Nanobody design against N-acetylmuramic acid 6-phosphate etherase

The target is N-acetylmuramic acid 6-phosphate etherase from Actinomycetes, possibly a single domain of it: MPIIYIDGPPGLSQSAKKELVQEVTRAADEAYHVPDVRIWLRETPAADYAQDGVLGAQVRPIATLEAPELSSIETKRRLVARIDAALTAAYDGHADTGSNMVFLNGYPLTQVGFAGRMQSDVPEMVELARQLAG

The starting nanobody, numbered sequentially along its chain, is: QVQLVESGGGLVQAGGTLKLSCAASGSIASMSVLAWYRQAPGKQRELVASIFRGDLELYADSVKGRFTISKDNAENTLYLRMNSLKPEDTAVYYCKALRMSSDSFLEYWGQGTQVTVSS

Folding the sequences together gives this model.
Amino acid sequence: MPIIYIDGPPGLSQSAKKELVQEVTRAADEAYHVPDVRIWLRETPAADYAQDGVLGAQVRPIATLEAPELSSIETKRRLVARIDAALTAAYDGHADTGSNMVFLNGYPLTQVGFAGRMQSDVPEMVELARQLAG
Amino acid sequence: QVQLVESGGGLVQAGGTLKLSCAASGSIASMSVLAWYRQAPGKQRELVASIFRGDLELYADSVKGRFTISKDNAENTLYLRMNSLKPEDTAVYYCKALRMSSDSFLEYWGQGTQVTVSS
């Protein structure tokens, strides 16, 4: 259940949005192997974006991932690189893509529920999280 | 509603091989996780093997290298090939499918098939 927030400027075409979410989904599937990848594309106009205290700067895209902890630095490197490339491809000409950030926020299964069920109560998910951590 | 029916259990001598099948009444391609569990007499049901999205296979330490989980999406069938069987593998083996859908975390279980490994 990777939850993914993508913050960037408005102005992407529908085809660019489709390609972005497809590539980010593939990257998440390869890294996490958990079902139910959710992506929110959030648009922030330059008028509502600030850089070092200055409102109206050019937007710098970010991706924030809430997903189980990954322990393999090589898996993290590939995931970050794929998401960075996806942001660059989608936002080229719309944003400062040279400054993309990708956050990997690992959560423990004792702090995530799905459809009212604590994920630490699902043996397959516990086993997967153990594999991802080790 | 998906029904799961296991088959292929039986009596086998130690060192032998069995292949379990789990026929599903619906699509297994749409399932989030497919798994085999087992329950020995007087023990809790335990996870044996699982298949995840992207065909990642995970195994319990006690069966790793001896058992192989696989699936056939076209036939809606999950398999467990068990090699080098030991008496401690004696159990009822259960098939499980897990669907994570928009409104629920749905688990489907088979009725189980007995595997008995004689020394």

All structures and outcomes here come from computation, and no affinity has been measured.

Round 1 tries S32W in CDR1, which is predicted to leave binding about as it is. The binder's S32 lies against target P35. Tryptophan keeps that contact, reaches target E124 and M125, and hydrogen bonds to the backbone of target H33. However, the salt bridge from binder R53 to target D29 disappears, which may cancel the benefit of the added surface. S32 stays.

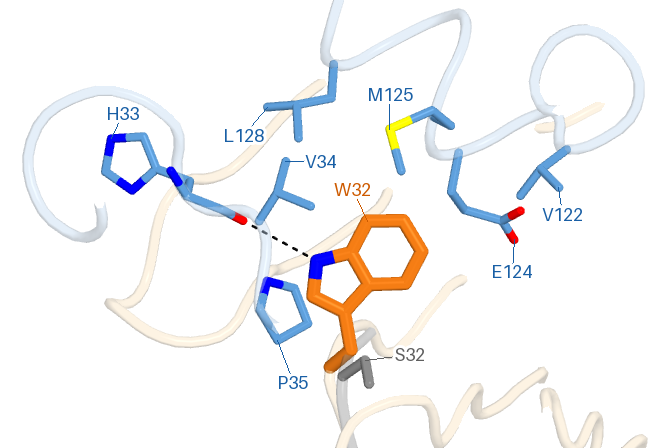
S32W near target H33, P35, E124 and M125, with the old side chain in gray, the new one in orange and target residues in blue. Here and below, any dashes link polar atoms that lie close in one sampled model; the text counts only contacts that most of the models share.

In round 2, the D103S form of the binder is expected to grip the target about as tightly as the starting design. Neither aspartate nor serine makes a lasting contact with the target from this CDR3 position, so removing the charge probably matters little to the interface. The mutation is not kept.

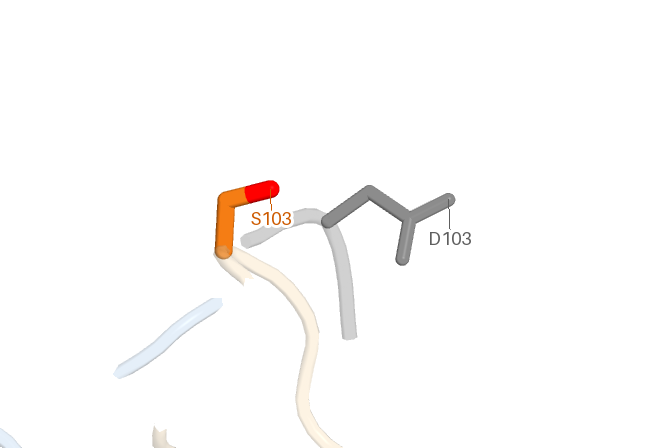
D103S, with no target residue near enough to be drawn.

In round 3, the F52H variant shows improved predicted binding. This CDR2 residue rests on target E124 and L128 both before and after the mutation, and the new contacts arise elsewhere. Binder R53 gains a backbone-to-backbone hydrogen bond with target H33 and a contact with target V34, while framework D61 forms a salt bridge with target R130. A smaller, more polar ring may suit the partly charged surface and let the loop settle closer. The F52H variant becomes the best design so far.

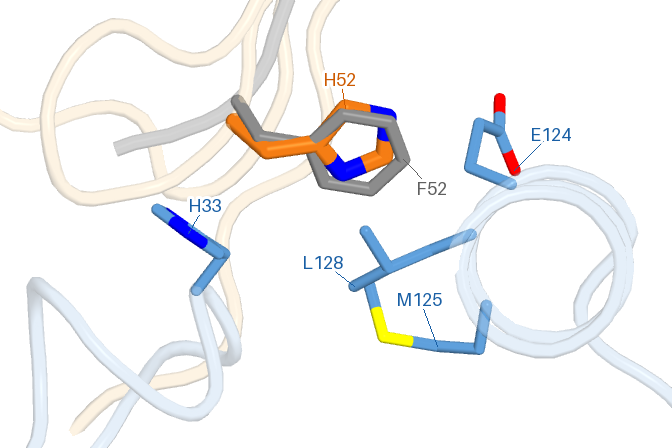
F52H beside target H33, E124, M125 and L128.

Round 4 tries H52M, and the resulting binder is predicted to roughly match the best design so far. Methionine covers target E124 and L128 as histidine does, and also reaches target H33. Binder A35 picks up a contact with target E124, but binder D61 comes close to the like charge of target E127. A flexible side chain can apparently stand in for the ring, though with no net advantage, so H52 stays.

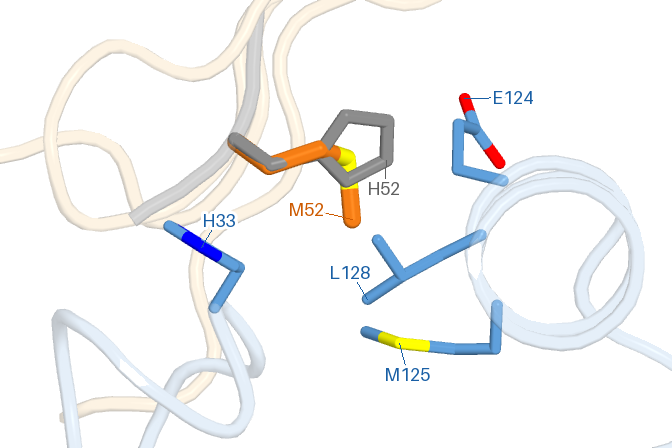
H52M among target H33, E124, M125 and L128.

Round 5, H52I, comes out as a large loss for predicted binding. Isoleucine holds on to target L128 but no longer meets E124, and neighboring binder R53 loses its hydrogen bonds to target H33. Since phenylalanine and methionine both fit here, hydrophobicity is an unlikely cause. More plausibly, a side chain that branches right next to the backbone has the wrong shape and disturbs the loop. The mutation is dropped.

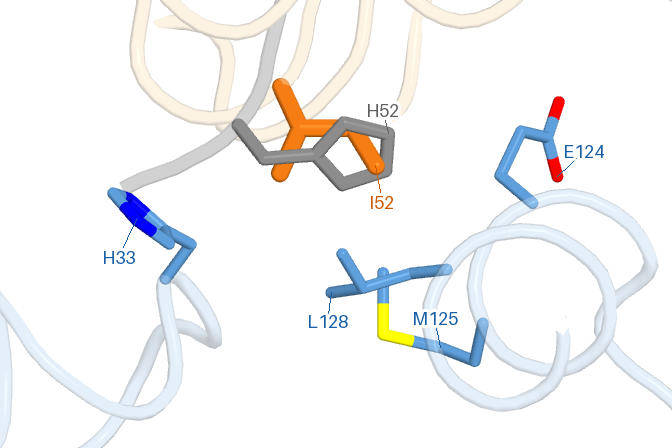
H52I with target H33, E124, M125 and L128.

Round 6 tries E107Y in CDR3, which is predicted to weaken binding sharply. The binder's E107 forms a salt bridge with target R117. Tyrosine still hydrogen bonds to that arginine but cannot balance its charge, and the bridge between binder D61 and target R130 is lost as well. The result suggests that a neutral hydrogen bond is a poor substitute for the charge pair, so E107 stays.

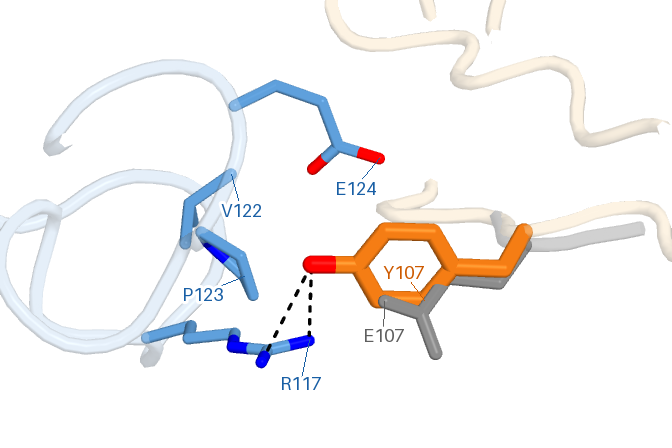
E107Y near target R117, V122, P123 and E124.

In round 7, the L98E form is expected to hold the target far less tightly than the best design so far. L98, in the binder's CDR3, only grazes target V122 and E124. Glutamate puts a negative charge next to E124, and binder F105 loses its contact with target V122. Repulsion is a likely contributor, especially as binder Y37 and K96 already engage that same target glutamate. L98 is retained.

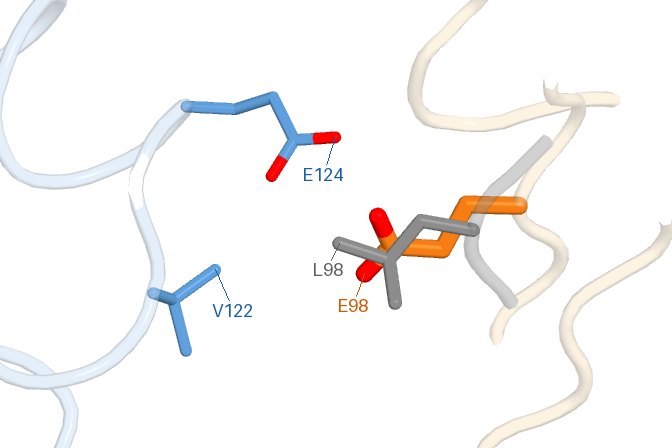
L98E next to target V122 and E124.

In round 8, the F105W variant shows reduced binding in the prediction. The binder's F105, in CDR3, sits against target F114, R117 and V122. Tryptophan keeps V122 but trades F114 and R117 for target P35 and Q119, with a hydrogen bond to Q119. The larger ring seems to lie differently, and its new partners apparently do not make up for the ones it leaves. F105 stays.

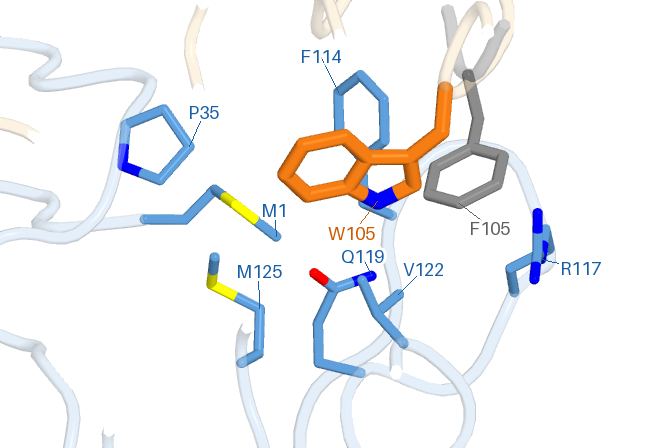
F105W with target P35, F114, R117, Q119 and V122.

Round 9 tries H52N, which would leave the best design so far as much the better binder, by prediction. Histidine lies on target E124 and L128, but the asparagine variant cannot be placed reliably on the target, so its contacts cannot explain the result. One possibility is that asparagine is too small and polar to cover the surface that histidine, phenylalanine and methionine all reach. H52 stays.

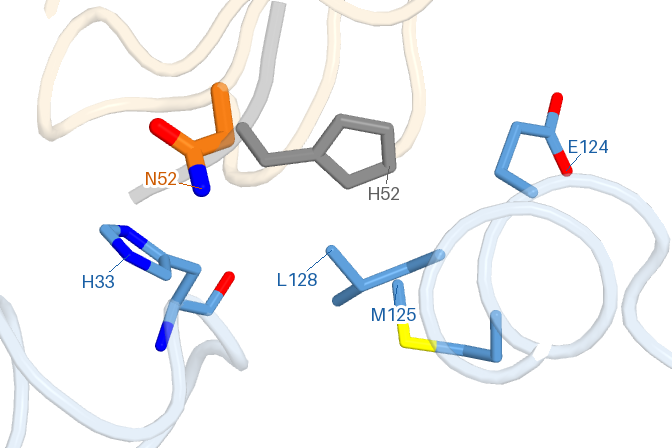
H52N, with the variant overlaid on the earlier design's pose, near target H33, E124, M125 and L128.

Round 10, S101T, makes little difference to predicted binding. Serine at this CDR3 position just brushes target F114, and threonine does the same. The extra methyl group appears to find nothing useful to do at the edge of the interface, and the mutation is not kept.

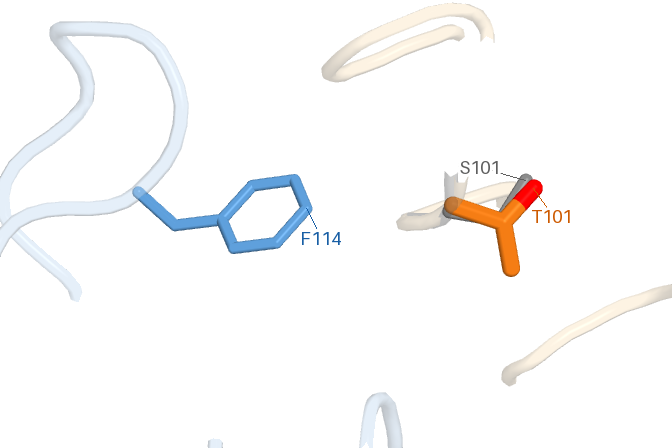
S101T beside target F114.

Round 11 tries L98Y, which is predicted to weaken binding. Leucine lightly touches target V122 and E124, whereas tyrosine brushes only V122. Binder M100 gains a contact with target D36, but that does not rescue the variant. Tyrosine brings no negative charge, so the shape of the side chain probably matters here too, although these slight contacts leave the cause uncertain. L98 stays.

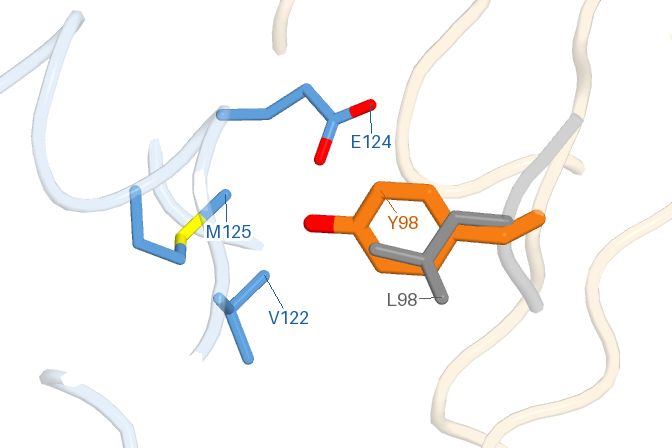
L98Y near target V122, E124 and M125.

In round 12, the Y59L form is expected to grip the target more tightly. This CDR2 residue hydrogen bonds to target Q131 through its backbone, which leucine does just as tyrosine did. The contacts therefore do not explain the gain. Y59L is carried forward, and the best design so far now holds F52H and Y59L.

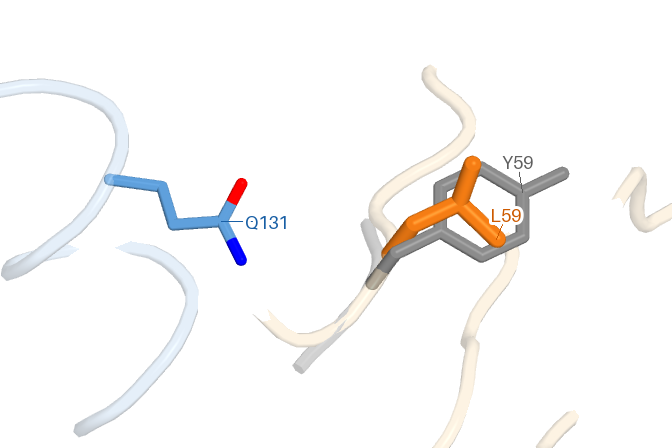
Y59L beside target Q131.

Round 13 repeats S32W on this design, and the variant shows greatly reduced predicted binding. Tryptophan keeps serine's contact with target P35 and adds M125, but the hydrogen bond it made to target H33 in round 1 is absent. Binder L58 gains a contact with target E127, while binder R53 loses its backbone-to-backbone bond with target H33 and binder M100 leaves target M1. That backbone bond arrived with F52H, so the bulky ring may now disturb an arrangement the starting design lacked. A mutation that looks neutral on one background can be costly on another, and S32 stays.

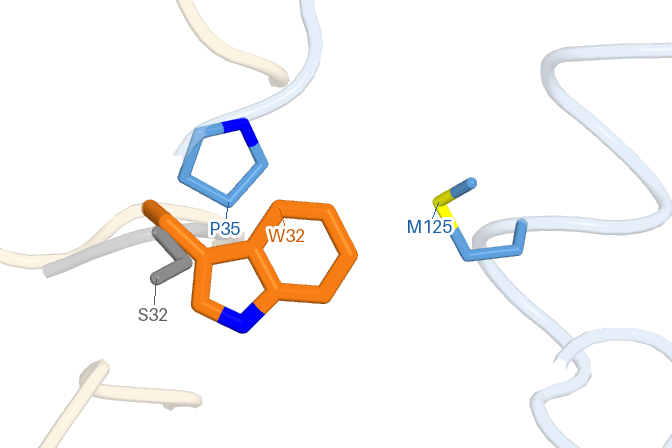
S32W near target P35 and M125.

Round 14 tries M100Y in CDR3, giving a binder predicted to outperform the best design so far. Methionine lies against target M1, P35 and F114. Tyrosine keeps all of these and also rests on target Q119 and hydrogen bonds to it, while binder L98 settles against target E124. A ring with a polar tip seems well suited to this hydrophobic patch with a glutamine at its edge. Unlike F105W, it reaches Q119 without giving up existing partners. M100Y is carried forward.

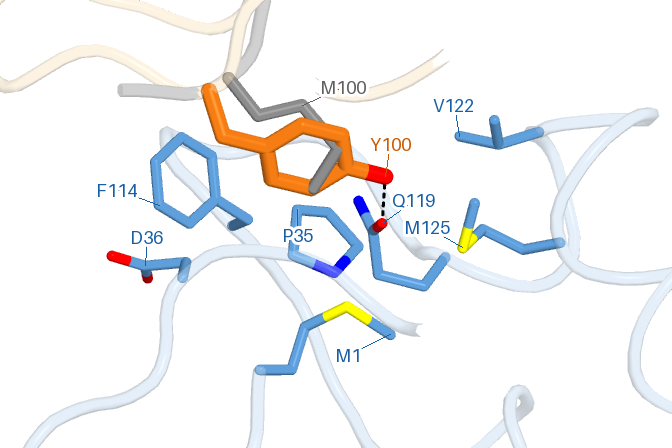
M100Y among target M1, P35, F114 and Q119.

Round 15, L98A, is a large loss for predicted binding. Leucine now rests on target E124, and alanine is too short to keep any lasting contact with the target. Binder Y37 gains a contact with target P123, but binder Y100 no longer lies against target Q119 and binder F105 leaves target V122. With glutamate, tyrosine and alanine all faring worse, leucine may be the right size and shape to brace the surrounding CDR3 residues. L98 stays.

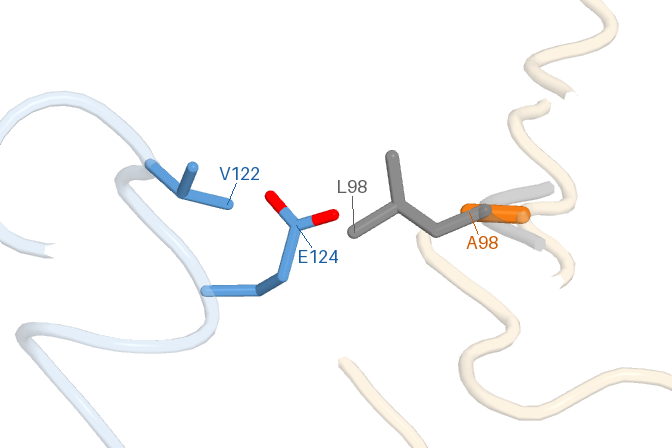
L98A near target V122 and E124.

The best design overall carries F52H, Y59L and M100Y. It is predicted to bind far better than the starting design, and its modelled interface is a confident one.

Its sequence is: QVQLVESGGGLVQAGGTLKLSCAASGSIASMSVLAWYRQAPGKQRELVASIHRGDLELLADSVKGRFTISKDNAENTLYLRMNSLKPEDTAVYYCKALRYSSDSFLEYWGQGTQVTVSS

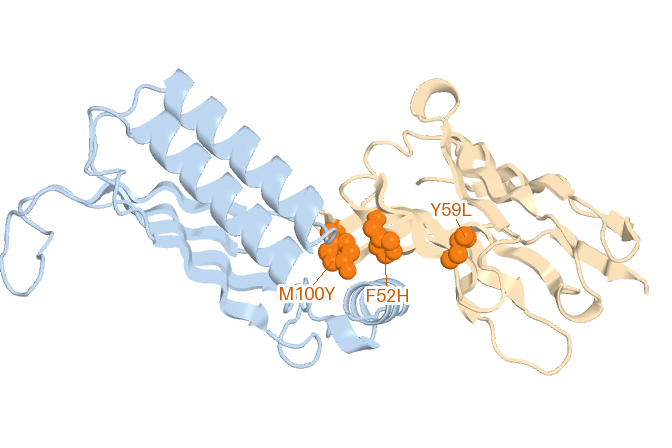
The final complex, with the target in pale blue, the binder in pale orange and the side chains that differ from the start as orange spheres.

The predictions favor a binder that surrounds target E124, with a hydrogen bond from Y37, a positive charge at K96, and packing from V33, L47, H52 and L98. At binder position 52 they favor histidine or the similarly performing methionine, which cover target E124 and L128. Beside it, binder R53 pairs with target D29 and hydrogen bonds to target H33, and the acidic binder residues D61 and E107 meet target R130 and R117. On the patch around target F114, the preferred side chains are aromatic, with tyrosine at binder position 100 reaching target Q119 and phenylalanine at 105 lying on target V122. Leucine is favored at 98 and, for reasons the contacts do not reveal, over tyrosine at 59.

The predictions count against isoleucine or asparagine at binder position 52, an acidic, aromatic or very small side chain at 98, and giving up the charge at 107 for tyrosine. They also disfavor tryptophan at 105, and at 32 once F52H and Y59L are in place. The small changes tried at 101 and 103, which have little or no contact with the target, offer no predicted gain.